A lone arginine, projecting from a strand beside a tryptophan, is the only positively charged side chain at the site considered here on a DUF7770 domain-containing protein from Aspergillaceae. The rest of the site comprises a stretch of helix and loops rich in tyrosine, proline and threonine. The binder is a nanobody (VHH). All structures and binding effects described below come from computational prediction, and none has been measured.

The target sequence is: MPRPINDSDRSLVVQQVRVVVHTMGYFFDGDTRSGNHASIFLVTGSEQSIRLNIIKDGPTDTMGTLQIQVCEYVNSTSALRKWDFPAPPSRTVGQFLDLLVSKGRHRYQLARSGVGCRFWVSTMIEDYESARYLVSTVTMNAVSLKNALQYNYTRDQGPEYEPMVPGTFV

The starting nanobody is: QVQLQESGGGLVQAGGSLRLSCAASGSISSNALMTWYRQAPGKQREWVATMMSADQTDYASSVEGRFTLSRDNAKNTVYLQMNSLKPEDTAVYYCNLRRRGRDYWGQGTQVTVSS

Co-folded model of the target and the binder:
């Protein structure tokens, strides 16, 4: 069962940063495409990760809540797609969280109906890449991830273009 | 109008490899989607792999790790490298281009994997 982060968790070394697009199920009867939600996992071991997730507390809230949870898994059952970035040696969970806070990324207003989490994730990956918290390549970098997040993913179907809708950092 | 021509199909033993090509008659924009589908006799057409913008790729779970997409922009060609082939990969493979809401299809190329 996921639990809140504590001070000792901040010392864990991040081995890789995993971006996941999750299924949210179907919004309307007859839909052939599932809703998508994106989040970030800081992988700290073979069966342990820290999930960084922007959620709404209620259906009418537009201000996102940053949820930080310790997970005893690295593979989510709701996952549709994932992208992995190795972390440089010796970067800790605390350092990743400190950068997030220093950039004001914990204060994020979602766009309509809870969309905008893909924009938050892409922004976080851009920040981490710029600070050299990620090892990126020509084919796997912040730009390529942002492009991949412009698509809806549905289990066992090809991607369809669904451009992200930006939220607002406040 | 874009025309697509698949090639590279054939008969191969299980565990073998083939490389399929999908050549387009015109320039392919970076925003176009190039997709491989396959259809076995008596089955519905299924998605195999898609080349997205900026050479991003996406694969069906049944082929991930075995199949690899690549592109040669000078030749307006997308390739599907198929390794570790299995008899269940036997199908007619179709190339599709989706651009501006329109779909263009090739004629298909037969892949047969014998045990």
């Amino acid at each position: 069962m996921p639990r809140p982060i504590n001070d000792s968790d901040r010392s864990l070394v991040v081995q890789q940063v995993r971006v996941v697009v999750h299924t949210m199920g179907y919004f309307f009867d007859g839909d052939t495409r599932s809703g998508n939600h994106a989040s970030i996992f800081l992988v700290t071991g073979s069966e342990q990760s820290i999930r960084l997730n922007i959620i709404k507390d209620g259906p009418t809230d537009t201000m996102g809540t940053l949820q930080i949870q310790v997970c005893e898994y690295v593979n989510s059952t709701s996952a549709l797609r994932k992208w992995d970035f190795p972390a440089p040696p010796s970067r800790t969970v605390g350092q990743f969280l400190d950068l997030l806070v220093s950039k004001g990324r914990h204060r994020y207003q979602l766009a309509r109906s809870g969309v905008g989490c893909r924009f938050w994730v892409s922004t976080m990956i851009e920040d981490y890449e710029s600070a050299r918290y990620l090892v990126s390549t020509v084919t796997m970098n912040a730009v390529s991830l942002k492009n991949a997040l412009q698509y809806n993913y549905t289990r066992d179907q090809g991607p369809e273009y669904e451009p992200m809708v930006p939220g607002t950092f406040v | 109008q874009v025309q697509l021509q698949e090639s590279g199909g054939g008969l191969v033993q299980a565990g073998g490899s083939l490389r399929l090509s999908c050549a387009a008659s015109g320039s392919i924009s970076s925003n176009a989607l190039m997709t491989w589908y396959r259809q076995a006799p008596g089955k519905q057409r299924e998605w195999v792999a898609t080349m997205m913008s900026a050479d991003q790729t996406d694969y069906a779970s049944s082929v991930e790790g075995r199949f690899t997409l690549s592109r040669d922009n000078a030749k307006n060609t997308v390739y599907l490298q198929m390794n570790s082939l299995k008899p269940e990969d036997t199908a007619v493979y179709y190339c599709n281009l989706r651009r501006r809401g329109r779909d263009y299809w090739g004629q298909g190329t037969q892949v047969t994997v014998s045990s």

Numbering runs sequentially along each chain and follows no antibody convention. At the outset the nanobody engages mainly through CDR2, with Thr50 and Met52 against the target's Pro159 and Asp58 in a salt bridge with its Arg81. Leu33 of CDR1 meets the target's Tyr151, and framework Trp47 lies along the target loop from Asp156 to Pro159. Each round modifies the current lead, the best design up to that point.

The first round puts tyrosine in place of Met52, leucine in place of Gln56 and phenylalanine in place of Asp58. On the target, the methionine touches Tyr151 and Pro159, the glutamine Ser144, and the aspartate Arg81, Tyr153 and Pro159. The variant is a poorer predicted binder and cannot be placed reliably. Losing the charge that pairs with Arg81 may contribute, although the three replacements cannot be separated.

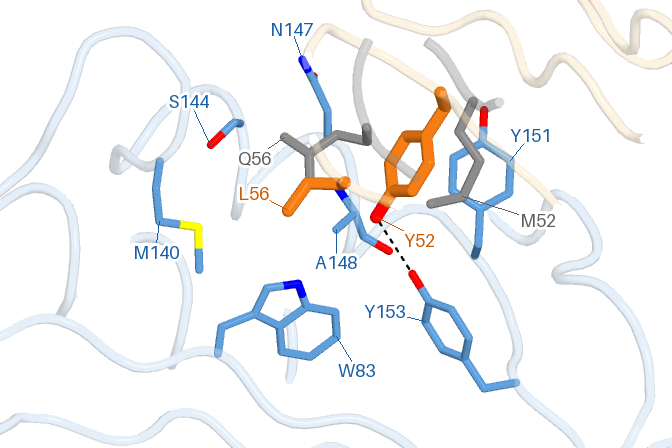
Tyrosine in place of Met52 and leucine in place of Gln56, with old side chains gray, new ones orange and target residues, including Ser144 and Tyr151, blue. Dashes in these pictures mark polar contacts in a single prediction; the text counts only contacts that most of the models share.

The second round tries proline in place of Thr50, which rests on the target's Pro159. This replacement is predicted to be harmful, and no dependable binding geometry emerges. Proline lacks an amide hydrogen and restricts the backbone, so it may distort the strand leading into CDR2.

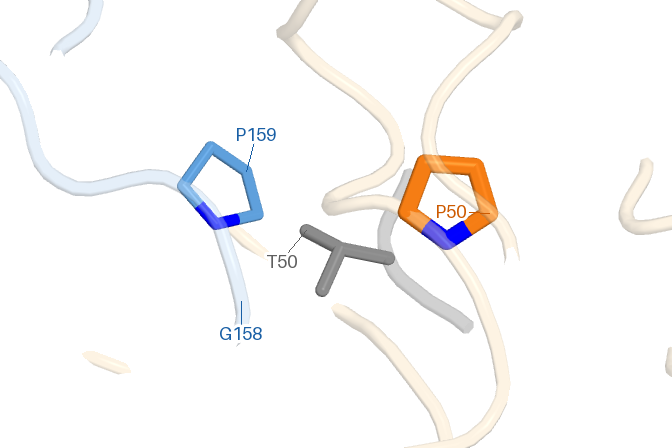
Proline in place of Thr50, laid onto the earlier pose beside target Gly158 and Pro159.

Next come leucine in place of Met52, which contacts the target's Tyr151 and Pro159, and histidine in place of Arg98, which grazes its Glu160. The modelled interface deteriorates and the pose becomes uncertain. Branched leucine may fit less easily than flexible methionine, but the histidine could equally be responsible.

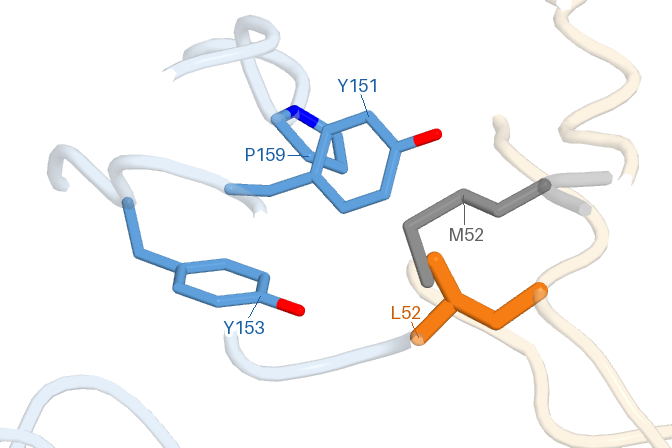
Leucine in place of Met52, with target Tyr151, Tyr153 and Pro159.

Round four combines tyrosine in place of Met52, lysine in place of Ser53 and proline in place of Ala54. The methionine sits against the target's Tyr151 and Pro159, while the serine and alanine only brush Tyr151 and Asn147, respectively. Together the replacements are predicted to destabilize the complex. With no trustworthy pose, crowding or stiffening of CDR2 remains a conjecture.

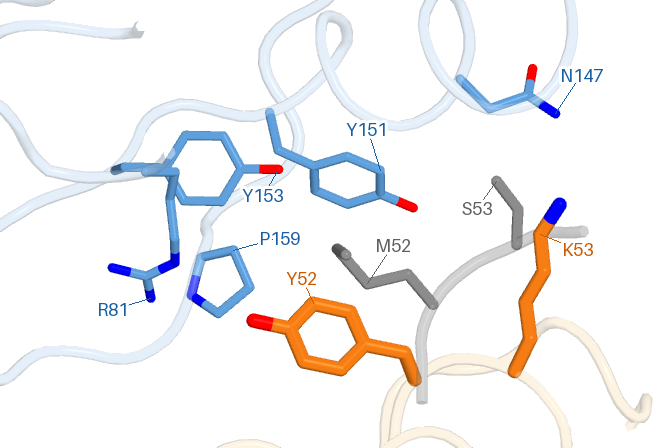
Tyrosine in place of Met52 and lysine in place of Ser53, near target Asn147, Tyr151 and Pro159.

The fifth round introduces phenylalanine in place of Leu33 and lysine in place of Ser53. The leucine lies against the target's Tyr151, which the serine just reaches. A poorer predicted binder results, with its orientation unresolved. Both new side chains are larger, and there may be too little room around the tyrosine.

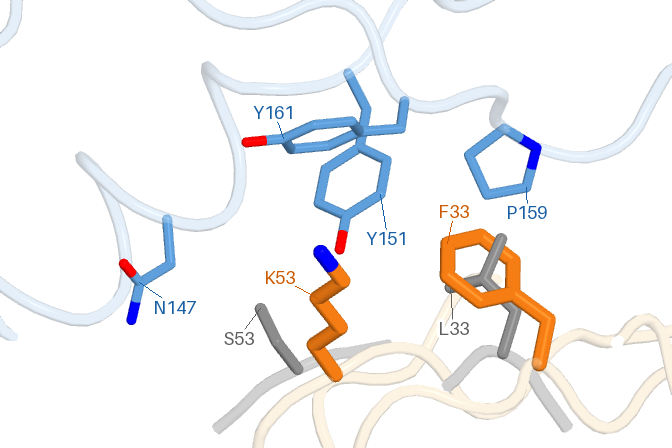
Phenylalanine in place of Leu33 and lysine in place of Ser53, with target Asn147, Tyr151, Pro159 and Tyr161.

In round six, glutamine in place of Met52 is the sole change, again at the contact with the target's Tyr151 and Pro159. It is predicted to be harmful, so the starting design remains the current lead. The new contacts cannot be assigned, but since the two side chains are similar in length, the result suggests that these target rings prefer a nonpolar partner.

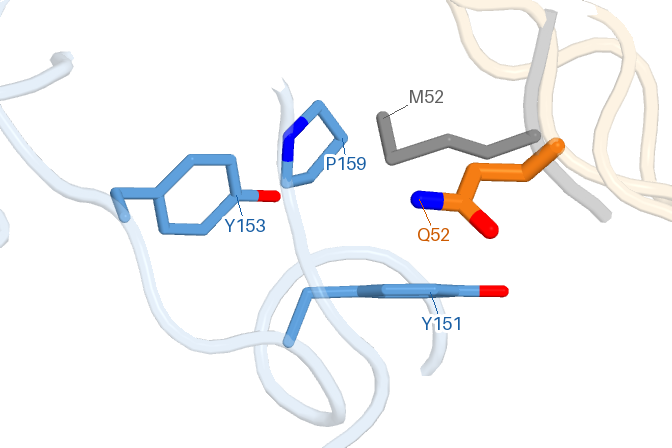
Glutamine in place of Met52, laid onto the earlier pose among target Tyr151, Tyr153 and Pro159.

Round seven pairs leucine in place of Gln56, which touches the target's Ser144, with arginine in place of Gly101, which has no consistent partner. The modelled interface improves, and this variant becomes the current lead. Leu56 lies against Asn147 and Ala148 of the target helix, and the backbone of the nanobody's Ser53 gains a hydrogen bond to target Tyr151. Arg101 makes no lasting contact, so hydrophobic packing by the leucine is a plausible explanation, though it is not tested alone.

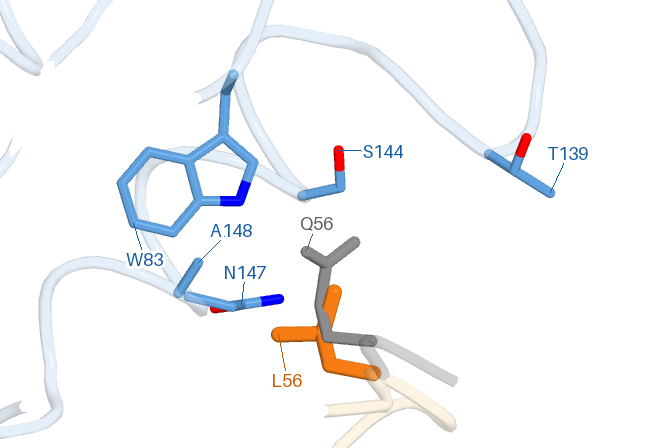
Leucine in place of Gln56, with target Trp83, Ser144, Asn147 and Ala148.

The eighth round brings glutamate in place of Asp55, methionine in place of Leu56 and glycine in place of Arg100. Of the old residues, only the leucine steadily touches the target, at Asn147 and Ala148. The variant is a far better predicted binder, and all three replacements are carried forward.

The nanobody settles into a shifted pose. Glu55 hydrogen-bonds to the target's Thr137, Thr139 and Met140 backbone, Met56 nestles against its Trp83, Met140 and Ser144, and the Gly100 backbone bonds to its Tyr151. In CDR1, Asn31 now engages target Asn147 and Leu33 reaches Pro159. In exchange, Trp47 leaves that proline, and Met52 and Ser53 give up their contacts with Tyr151. The longer side chains at 55 and 56 probably reach surface that was previously unused, while glycine may let CDR3 approach more closely.

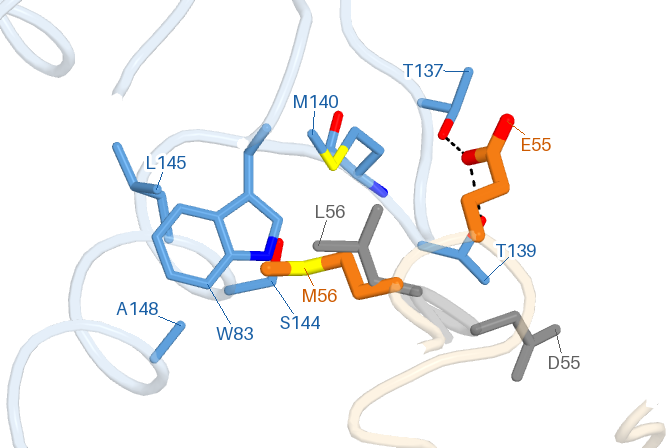
Methionine in place of Leu56 and glutamate in place of Asp55, with the old binder laid onto the new pose near target Trp83, Thr137, Thr139 and Met140.

Round nine sets aspartate in place of Glu55, which bonds to the target loop from Thr137 to Met140, and glutamine in place of Met56, which touches target Trp83, Met140 and Ser144. The modelled interface deteriorates sharply. The pose moves again and regains several starting contacts, but Asp55 has no stable partner, Gln56 retains only Ser144, and Asn31 releases target Asn147. Gly100 is still present, which suggests that the current lead depends on one or both of Glu55 and Met56.

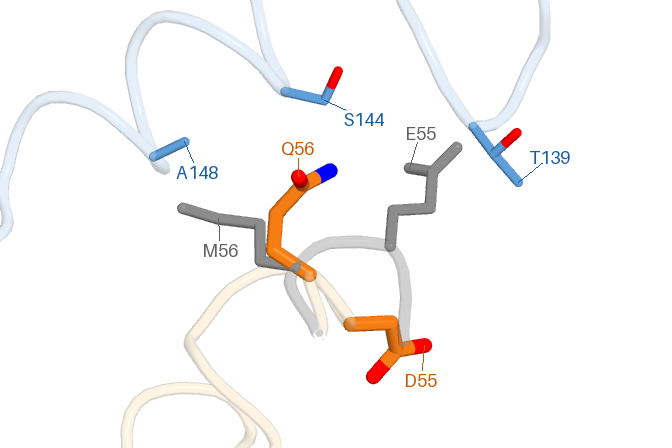
Glutamine in place of Met56 and aspartate in place of Glu55, with the old binder laid onto the new pose by target Thr139, Ser144 and Ala148.

The tenth round has aspartate in place of Thr50, next to the target's Pro159, and valine in place of Arg99, which skims its Tyr151. The pair is predicted to be harmless but offers no clear gain, and neither is kept. Asp50 holds the proline contact and adds a salt bridge to target Arg81, while Val99 has no regular partner. The cost of burying a charge may cancel the benefit, as may losses elsewhere, including the hydrogen bond from Asn31 to target Asn147.

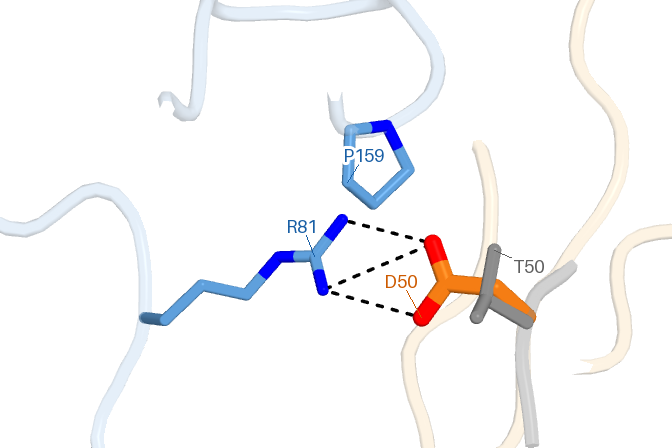
Aspartate in place of Thr50, with target Arg81 and Pro159.

Round eleven tests leucine in place of Asn31, glutamine in place of Thr50 and isoleucine in place of Arg101. In the current lead these residues contact the target's Asn147, Pro159 and Tyr161, respectively. The combination is predicted to destabilize the complex severely and yields no reliable pose. Because contacts in all three CDRs change at once, the cause cannot be located.

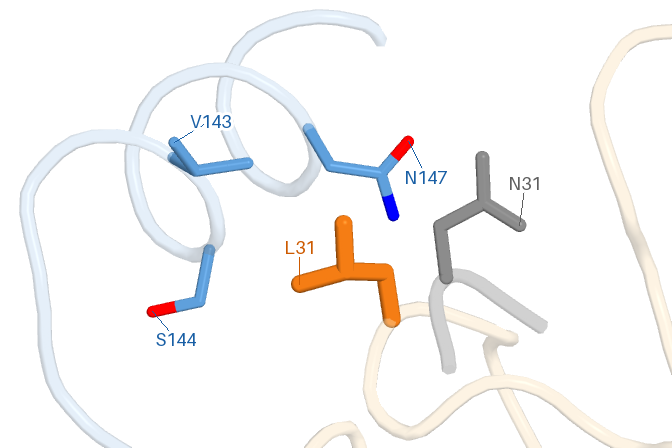
Leucine in place of Asn31, beside target Val143, Ser144 and Asn147.

The twelfth round examines threonine in place of Ser53, which now lies against the target's Thr139 and hydrogen-bonds to its backbone. The replacement is predicted to be helpful and enters the current lead. Thr53 makes the same contacts, while Glu55 loses some packing against target Thr137, so the contacts do not explain the gain. The added methyl group may steady the local conformation.

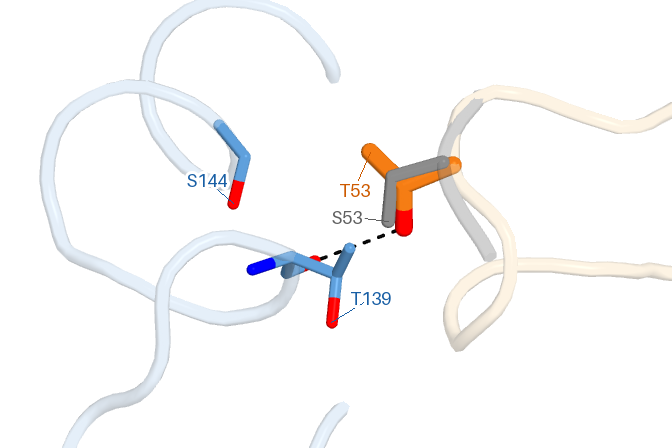
Threonine in place of Ser53, with target Thr139 and Ser144.

Round thirteen uses alanine in place of Met52, lysine in place of Arg98 and glycine in place of Arg101. Met52 now touches the target's Ala148 and Tyr153, Arg98 meets its Tyr151 and bonds to the Pro159 backbone, and Arg101 leans on Tyr161. The modelled interface deteriorates. In an altered pose, Lys98 contacts target Tyr151 and Pro159 and Gly101 bonds to Tyr151, but Ala52 scarcely reaches the surface. CDR1 gains some contacts as Thr53 loses its hold on target Thr139. A gap left by the methionine may underlie the rearrangement.

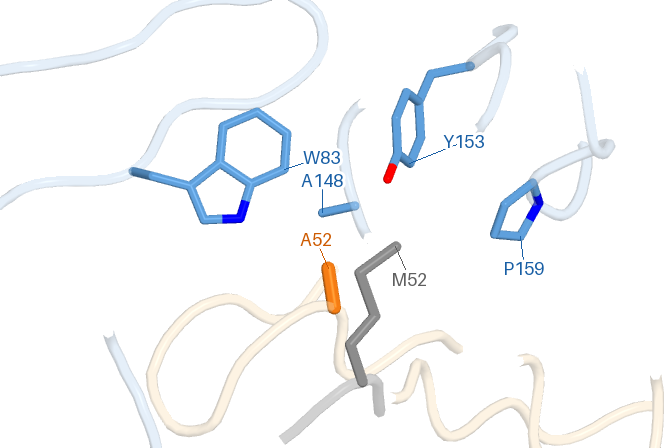
Alanine in place of Met52, with target Trp83, Ala148, Tyr153 and Pro159.

In round fourteen the nanobody receives glutamine in place of Leu33, threonine in place of Asp58 and lysine in place of Arg99. The leucine spans the target's Tyr151 and Pro159, the aspartate pairs with its Arg81, and Arg99 lightly touches Tyr151. This is a much poorer predicted binder, with no well-defined pose. Removing a hydrophobic contact and a salt bridge together is a likely cause.

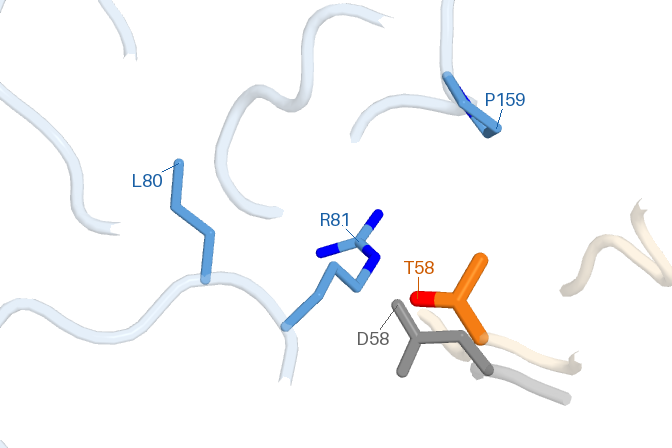
Threonine in place of Asp58, near target Leu80, Arg81 and Pro159.

Round fifteen puts isoleucine in place of Thr57, lysine in place of Arg98 and glutamine in place of Arg99. Thr57 has no steady partner, Arg98 engages the target's Tyr151 and Pro159 backbone, and Arg99 grazes Tyr151. The set is predicted to stabilize the complex and is carried forward. The contacts offer no reason, since Lys98 only brushes Tyr151 and Pro159, and neither Ile57 nor Gln99 consistently meets the target. An effect on the nanobody's own conformation or charge is possible.

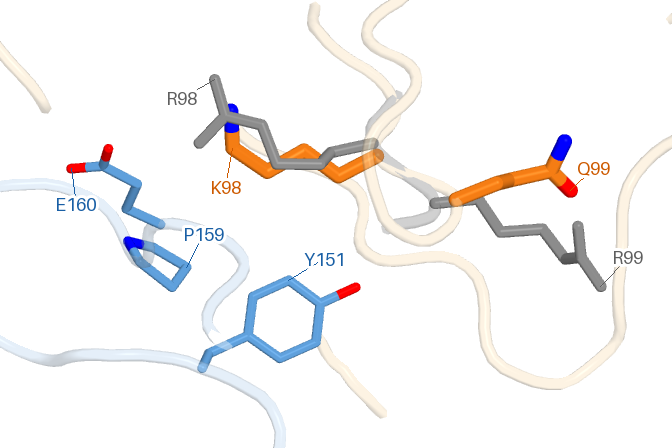
Lysine in place of Arg98 and glutamine in place of Arg99, with target Tyr151, Pro159 and Glu160.

Round sixteen combines leucine in place of Asn31, asparagine in place of Thr53 and aspartate in place of Glu55. The old residues hydrogen-bond, respectively, to the target's Asn147, its Thr139, and its Thr137, Thr139 and Met140. Predicted binding is essentially unchanged, and the current lead stands. Leu31 keeps the backbone bond and spreads over target Val143 and Ser144, Asn53 preserves the threonine's contacts, and Asp55 bonds only to Thr139. Extra packing may offset the lost bonds. That aspartate is tolerated here hints that losing Met56 matters more in round nine.

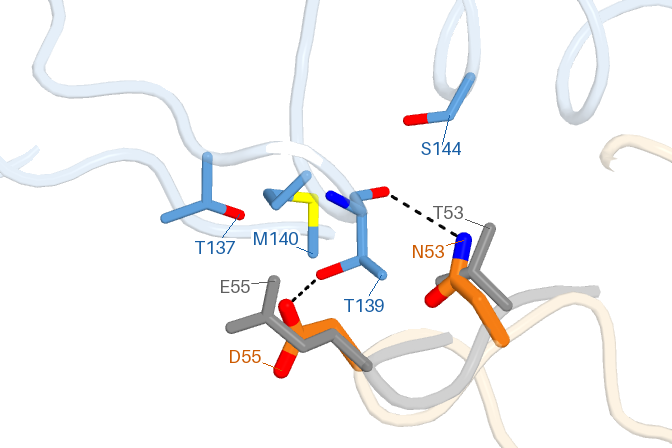
Aspartate in place of Glu55 and asparagine in place of Thr53, with target Thr137, Thr139, Met140 and Ser144.

The best design overall comes from round fifteen. It is a far better predicted binder than the start, has a confidently modelled interface, and differs by Thr53, Glu55, Met56, Ile57, Lys98, Gln99, Gly100 and Arg101.

Its sequence is: QVQLQESGGGLVQAGGSLRLSCAASGSISSNALMTWYRQAPGKQREWVATMMTAEMIDYASSVEGRFTLSRDNAKNTVYLQMNSLKPEDTAVYYCNLKQGRRDYWGQGTQVTVSS

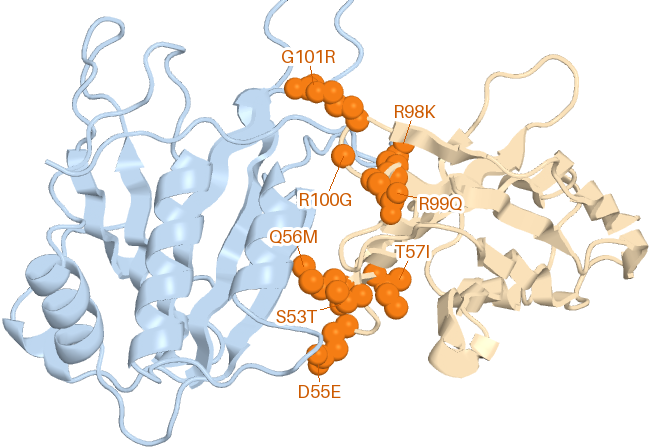
The whole final complex, with the target pale blue, the nanobody pale orange and side chains that differ from the start as orange spheres.

For this target, the predictions favor an interface carried by CDR2. They point to a long, flexible, nonpolar side chain at 56 against the target's Trp83 and Met140, together with an acid at 55 and threonine at 53 to hydrogen-bond with the loop around its Thr139. They also favor retaining methionine at 52, an aspartate at 58 facing target Arg81, and leucine at 33 against Tyr151 and Pro159, although the last two are only ever changed alongside other residues. In the final model, Trp47 and Ser61 support this core near target Asp156, Arg101 rests on Tyr161, and the backbones at 31 and 100 bond to Asn147 and Tyr151.

The predictions argue against proline at 50, against glutamine at 56 combined with aspartate at 55, and against replacing Met52, since every variant lacking it fares worse. An added salt bridge need not improve predicted binding, and the largest computed gain comes when nonpolar packing and hydrogen bonding extend together onto the patch around the target's Trp83 and Met140.